Researcher: The target is a bacterial Peptidase M15A C-terminal domain-containing protein, possibly just one domain of it: MLKSPKNHIRISRNFILSEFECPCCKRVMIDFRLVDMLEILRKKIGDKPIIVNSGYRCVEYNQKVGGVPESYHLYGMAADVRVPGVAPAELLAYAEEVGFLGLGLYDTFCHLDIRYNYTRWEG

The starting design is a 67-residue minibinder: QKELEKEIKELAKKYKDTKELIEEIIKLMRKYADNATLTVETDNKYYNLYFRGDDFELYFRIKNKDQ

The two are predicted to dock like this:
């Protein structure tokens, strides 16, 4: 899926806004606390590229992919990420050390979000 | 803060490309972000930048000219 040119905006050392856009509508919302924690995570894993599989989701897209109605993806506070060469379980452990409190383990990626109460699950 | 608003107005005079302007505003706001949260939101019409602290909110709406 092609990224929207309007969102080709650098928002941090290693991240472009369009990496977090909704693939359905190409809108994006991003809370910079998420971006900052992803930057810390990137440093912790040796500056390996973090690939964002899913960032902001509009309501329609969130429903389509089976997301919960209160998903943090709806508010730009969550990212599904993977790091080539780092297993999801290992990546999740690093993310927990960084301070992510929303921690989902999946076969090929991790869900990371900036919720206030520690929650870990497996998909 | 009035100093941040003044600096943003100066950036708007200097940077005519909308995306470049947004990038410079983000850099500036991050310098002031010690006790504040920056949220960026986009749609087809606008770039919306929210800078929120305990005692203040700043909101900037910049029209997307590339429609």
């Amino acid at each position: 899926m092609l990224k929207s040119p309007k969102n080709h905006i650098r928002i941090s050392r290693n991240f472009i806004l369009s990496e977090f856009e909704c693939p359905c509508c190409k809108r994006v919302m991003i809370d910079f606390r998420l971006v900052d924690m992803l930057e810390i995570l990137r440093k912790k894993i040796g500056d390996k590229p973090i690939i964002v599989n899913s960032g902001y989701r509009c309501v329609e897209y969130n429903q389509k992919v089976g997301g919960v109605p209160e998903s943090y993806h709806l508010y730009g506070m969550a990212a599904d990420v993977r790091v080539p060469g780092v297993a999801p379980a290992e990546l999740l452990a690093y993310a927990e050390e960084v301070g992510f409190l929303g921690l989902g383990l999946y076969d090929t990626f991790c869900h990371l979000d900036i919720r206030y109460n520690y929650t870990r699950w497996e998909g | 803060q009035k100093e941040l608003e003044k600096e943003i107005k100066e950036l708007a005079k200097k940077y005519k490309d909308t995306k470049e302007l947004i990038e410079e505003i983000i850099k500036l706001m991050r310098k002031y972000a010690d006790n504040a949260t920056l949220t960026v939101e986009t749609d087809n019409k606008y770039y919306n930048l929210y800078f929120r602290g305990d005692d203040f909110e700043l909101y900037f709406r910049i029209k997307n000219k590339d429609q």

Where does it sit?

Modeller: The binder's first strand pairs with the target strand around V28 and I30, while its second helix lies against target I9, R10, I11 and F32. Binder Y47, on the second strand, reaches target K6 and I9. All structures and outcomes here are model predictions, with no experimental test behind them. Each step is compared with the parent sequence, the best design so far.

Researcher: What happens with I26M and R30K in the binder's second helix?

Modeller: Predicted affinity is about the same, so the parent stays. Methionine keeps the isoleucine's contact with target I11 but leaves F32. Lysine still lies against F32, trading the arginine's salt bridge to target D36 for a hydrogen bond to the I11 backbone. Binder M29 also reaches F32, so gains may offset losses.

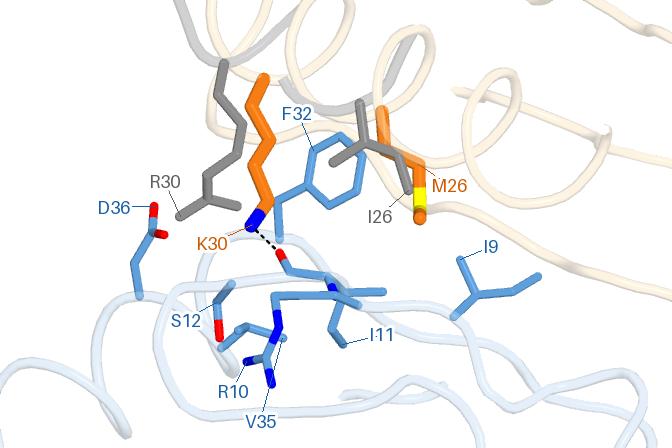
R30K and I26M near target I11, F32 and D36, with old side chains gray, new ones orange and target residues blue. In every panel, a dashed line is a polar contact in that particular model; the text goes by what most predictions agree on, which may be fewer bonds.

Researcher: And L38R with T39L, on the first strand?

Modeller: The pair is predicted to be harmless, but brings no gain and is not kept. Leucine 38 has both side-chain contact and a backbone hydrogen bond with target F32, whereas arginine only grazes it. The new L39 rests against target D31, which threonine hardly reaches, and that may compensate.

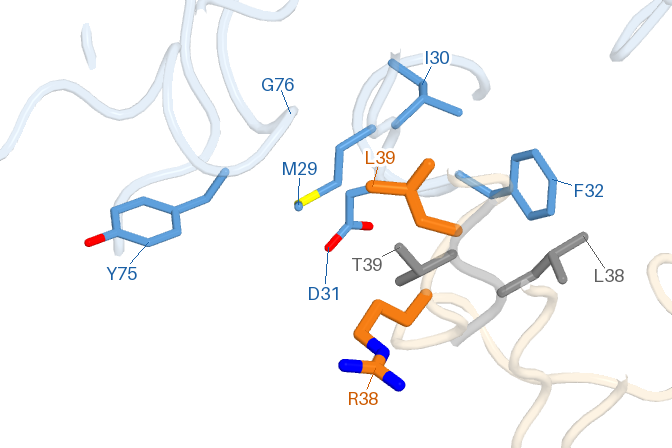
L38R and T39L beside target I30, D31 and F32.

Researcher: Further along that strand, what about V40Q and T42W?

Modeller: Again, predicted affinity hardly moves and the parent stands. Valine 40 touches target L17 and F32 and pairs with I30. Glutamine instead pairs with target V28 and hydrogen-bonds to N7, taking over roles of T42, while tryptophan makes little contact. The strand appears to slip along the target, with binder L38 now covering L17.

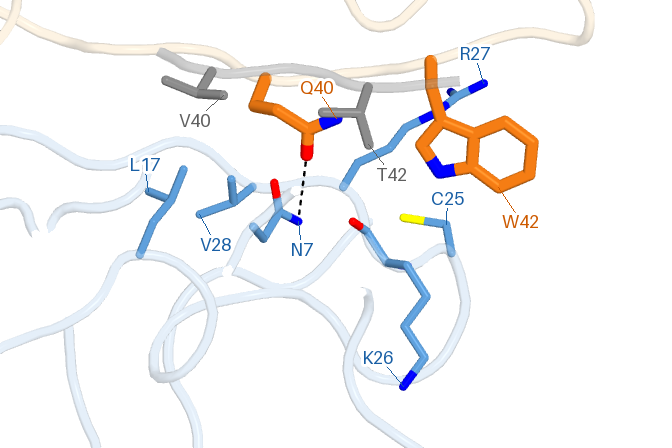
V40Q and T42W near target N7, L17 and V28, with the old binder superimposed on the new pose.

Researcher: How do V40I and F60V fare?

Modeller: Together they are expected to help, and this becomes the parent sequence. Isoleucine keeps the valine's backbone bond to target I30 and its contacts with L17 and F32; an extra carbon may fill that hydrophobic patch better. Position 60, on the third strand, has no lasting target contact either way, but could matter through the binder's fold. Neither mutation can take the credit alone.

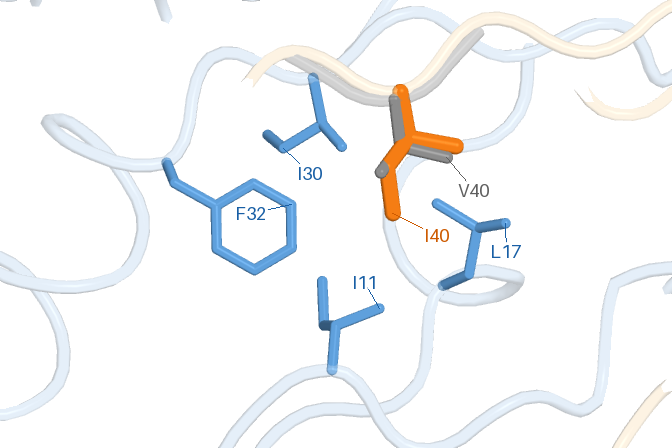
V40I among target I11, L17, I30 and F32.

Researcher: What about L38F with D43P, in the loop after the first strand?

Modeller: Predicted affinity is lower, so both are dropped. The pose shifts: phenylalanine leaves the leucine's place at target F32 for L17 and V28, and binder I40 loses target I30 and F32. Proline lacks even the aspartate's faint contacts with target K6 and R27. The bulky ring or the rigid proline may favor this different strand alignment.

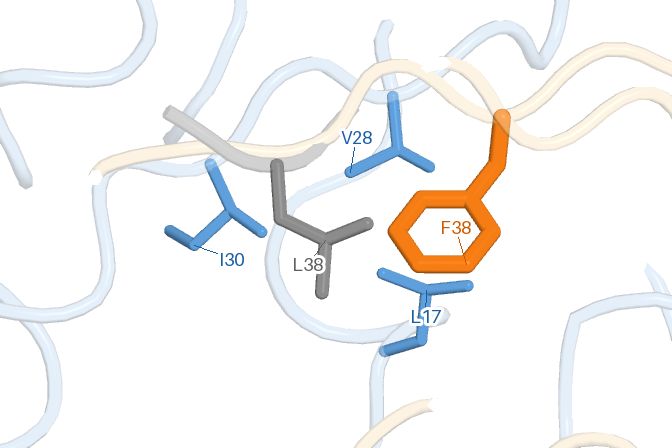
L38F near target L17, V28 and I30, with the old binder overlaid on the new pose.

Researcher: What does T42V do by itself?

Modeller: It is predicted to be helpful and is carried forward. Valine gives up the threonine's side-chain hydrogen bond to the target V28 backbone, but keeps the strand pairing and packing there and adds contact with target K6. The two side chains are similar in shape, so a methyl probably suits the spot between V28 and the carbon chain of K6 better than a hydroxyl.

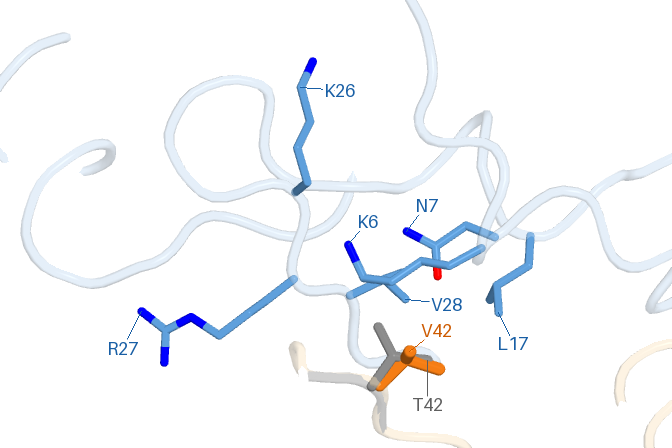
T42V beside target K6, N7 and V28.

Researcher: And K19Q, in the second helix, with D43Q?

Modeller: They are expected to hurt badly, and the parent is unchanged. Lysine 19 hydrogen-bonds to the target P5 backbone and lies along K6 and I9; glutamine touches H8 instead. Position 43 loses target R27. The binder shifts, breaking the backbone bonds of its L38 and I40, so either original residue may help hold the strand in place.

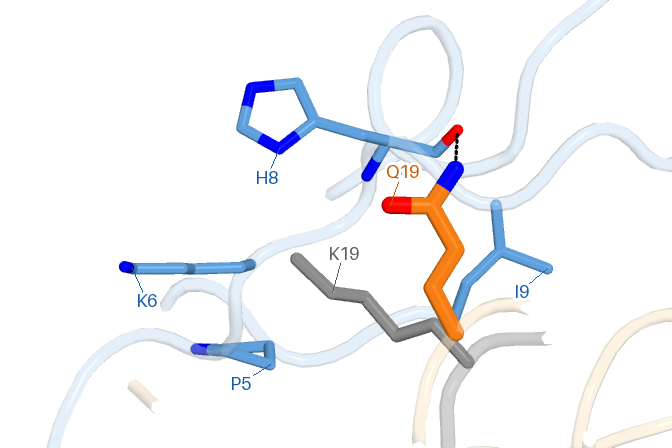
K19Q near target P5, K6, H8 and I9.

Researcher: How about L38K and Y47W?

Modeller: Predicted affinity is far lower, so neither is kept. Lysine retains the leucine's contacts with target F32. Tryptophan still touches target K6 and I9, but loses the hydrogen bond that tyrosine makes to the K6 backbone. That loss, or a charge beside F32, may contribute, though the contacts do not explain so large a drop.

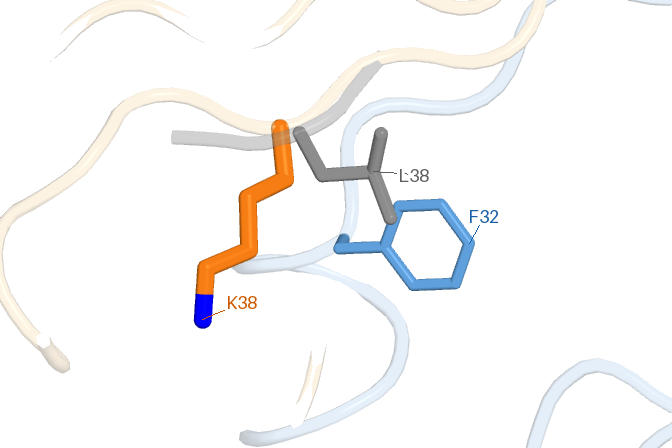
L38K against target F32.

Researcher: What if L38K comes with T39L instead?

Modeller: This is also predicted to be very harmful and is discarded. The parent's L38 holds target F32 while T39 only brushes the target strand, but the variant has no reliable pose to compare. Both large drops involving L38K cast suspicion on lysine, without isolating it. Charge alone is a doubtful explanation, since L38R with T39L is tolerated in the starting design.

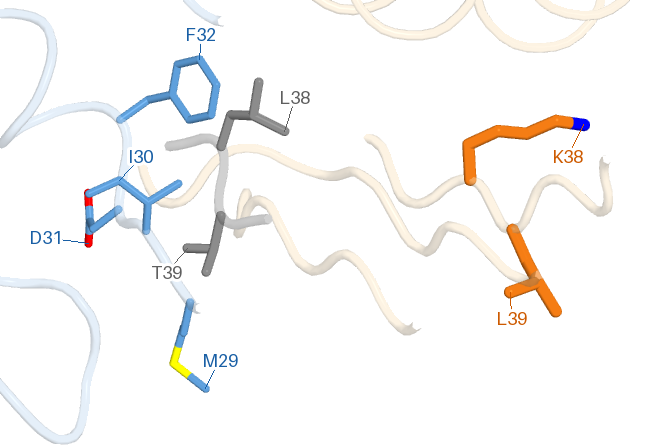
L38K and T39L near target M29, I30, D31 and F32, with the variant placed on the parent's pose.

Researcher: What about E41M alone, on the first strand?

Modeller: It is expected to hurt a great deal, so glutamate stays. Both side chains rest on target M29, but the pose shifts, binder D43 loses target R27, and binder Y47 no longer packs against target K6. Glutamate's charge may help position the strand near R27, although no salt bridge is seen. A more hydrophobic side chain is not automatically a better partner for methionine.

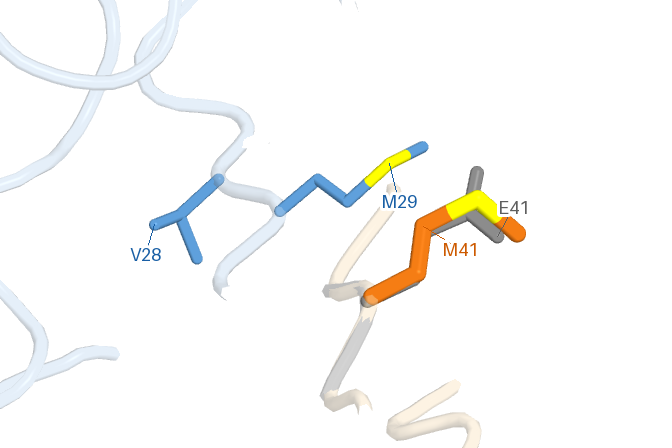
E41M beside target V28 and M29.

Researcher: And I26V with the loop mutation N44T?

Modeller: Predicted affinity falls, and the parent remains. Valine still touches target F32, and threonine, like asparagine, only skims target K6. Binder R30 gains a hydrogen bond to the target I11 backbone, while binder D43 loses target R27. The smaller valine may pack less snugly, but the contacts leave the cause unclear.

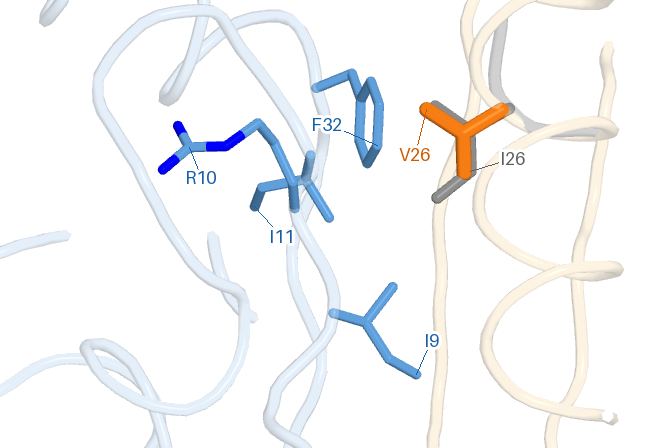
I26V near target I9, I11 and F32.

Researcher: How do R30A and E41Q turn out?

Modeller: They are predicted to be very harmful and are not adopted. Alanine cannot supply the arginine's salt bridge to target D36 or its long contact surface against F32. Glutamine removes the charge from position 41, next to target M29. Either could matter, but the variant's placement is too uncertain to tell.

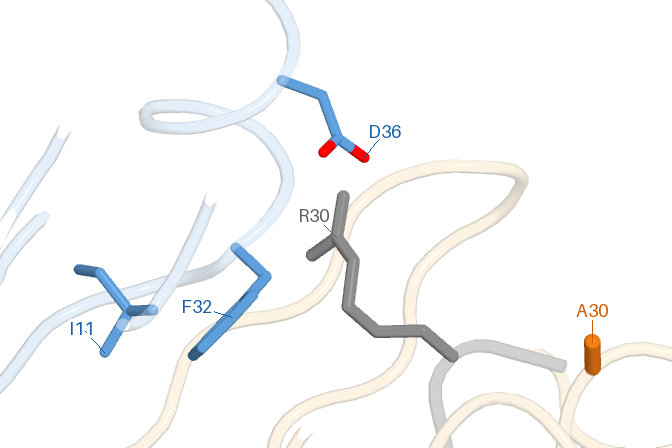
R30A near target I11, F32 and D36, with the variant superimposed on the parent's pose.

Researcher: What about E23T, in the second helix, with I40V?

Modeller: Predicted affinity drops sharply, with no dependable pose, so the parent is retained. Glutamate 23 lies against target I9 and R10 and hydrogen-bonds to the R10 backbone, which a short threonine may not reach. Position 40 loses a carbon beside target F32. Since the starting design docks with valine there, E23T is the likelier cause, though it is not tested alone.

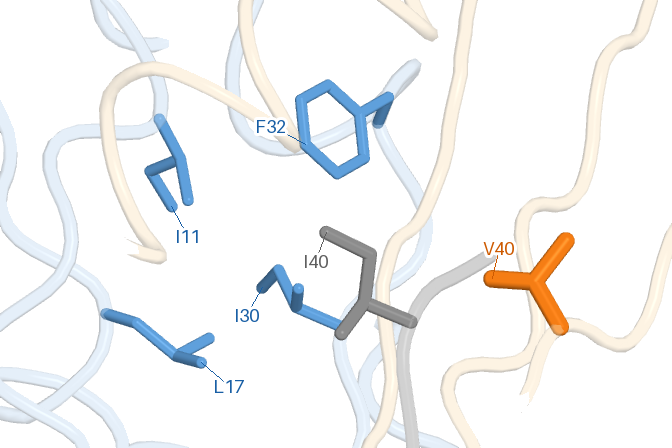
I40V among target I11, L17, I30 and F32, with the variant overlaid on the parent's pose.

Researcher: And D34P with I40L?

Modeller: Predicted affinity is higher, making this the new parent sequence. Leucine keeps the backbone bond to target I30 and packs against L17, where this parent's isoleucine favors F32. Binder T39 also gains contact with target M29. Position 34 stays clear of the target, but proline may stiffen the loop leading into the first strand. Either effect could account for the gain.

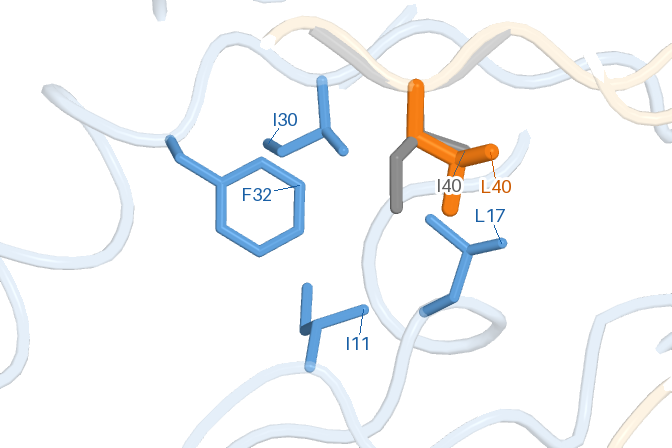
I40L among target I11, L17, I30 and F32.

Researcher: What do E41D and Y47A do?

Modeller: The pair is expected to hurt and is left out. The binder takes a different pose, with aspartate touching target R27 rather than the glutamate's partner, M29. Alanine loses the tyrosine's hydrogen bond and packing at target K6 and I9, and only grazes L2. Keeping a negative charge at 41 is not enough here, though the missing ring could be responsible.

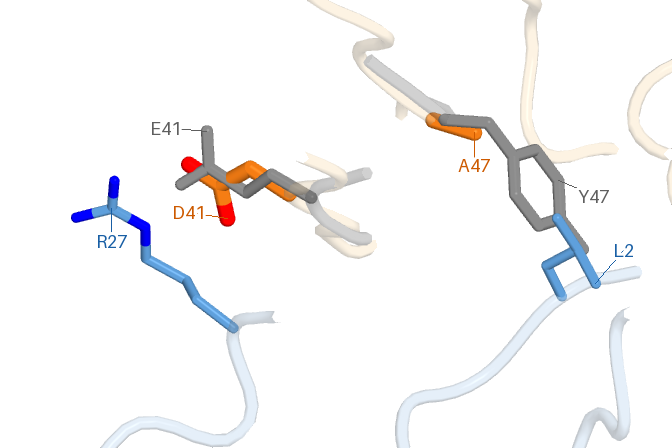
Y47A and E41D near target L2 and R27, with the old binder superimposed on the new pose.

Researcher: How about K19H with Y47Q?

Modeller: These mutations are predicted to be harmful, so the parent holds. Histidine bonds to the backbone of target H8 instead of P5, keeping I9 but leaving K6. Glutamine preserves the tyrosine's hydrogen bond to the target K6 backbone without its packing. The pose shifts, and binder L38 loses its backbone bond to target F32. This suggests that hydrogen bonds alone do not secure this loop.

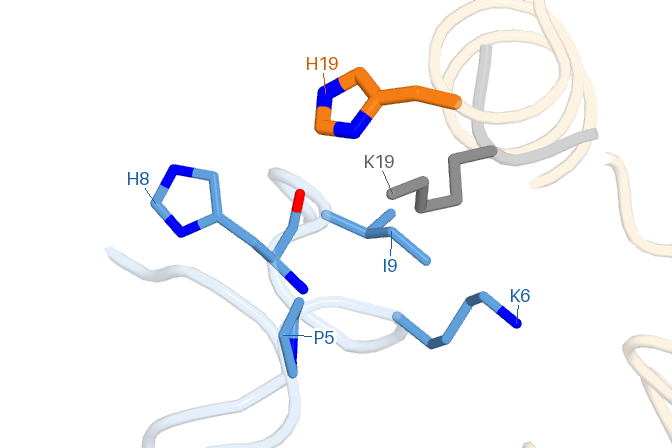
K19H beside target P5, K6, H8 and I9.

Researcher: Which design comes out best overall?

Modeller: The one carrying D34P, V40L, T42V and F60V, which has a confidently modelled interface and far higher predicted affinity than the start: QKELEKEIKELAKKYKDTKELIEEIIKLMRKYAPNATLTLEVDNKYYNLYFRGDDFELYVRIKNKDQ

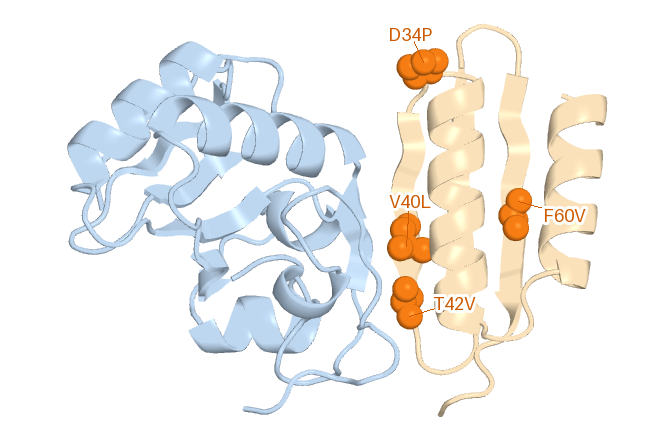
The final complex, with the target pale blue, the binder pale orange and side chains that differ from the start as orange spheres.

Researcher: So what does this target want from a binder?

Modeller: The predictions favor a strand whose positions 38, 40 and 42 pair with the backbone of target F32, I30 and V28. Medium-sized hydrophobic side chains suit them: leucine at 38 and 40, and valine at 42, the only gain traced to a single mutation. Between them, position 41 favors glutamate over methionine.

Around that strand, the predictions favor keeping binder K19 and Y47, which combine packing with backbone hydrogen bonds on the target loop at P5 to I9. Binder I22 and E23 cover target I9, with E23 also reaching R10, while binder I26 and the long, positive R30 meet target F32, with R30 bridging to D36.

They argue against lysine at 38, replacing Y47, shortening the side chains at 23 or 30, and mutations that pull the strand out of alignment in the improved designs. Most of those warnings come from paired mutations, so the blame on any one residue remains tentative.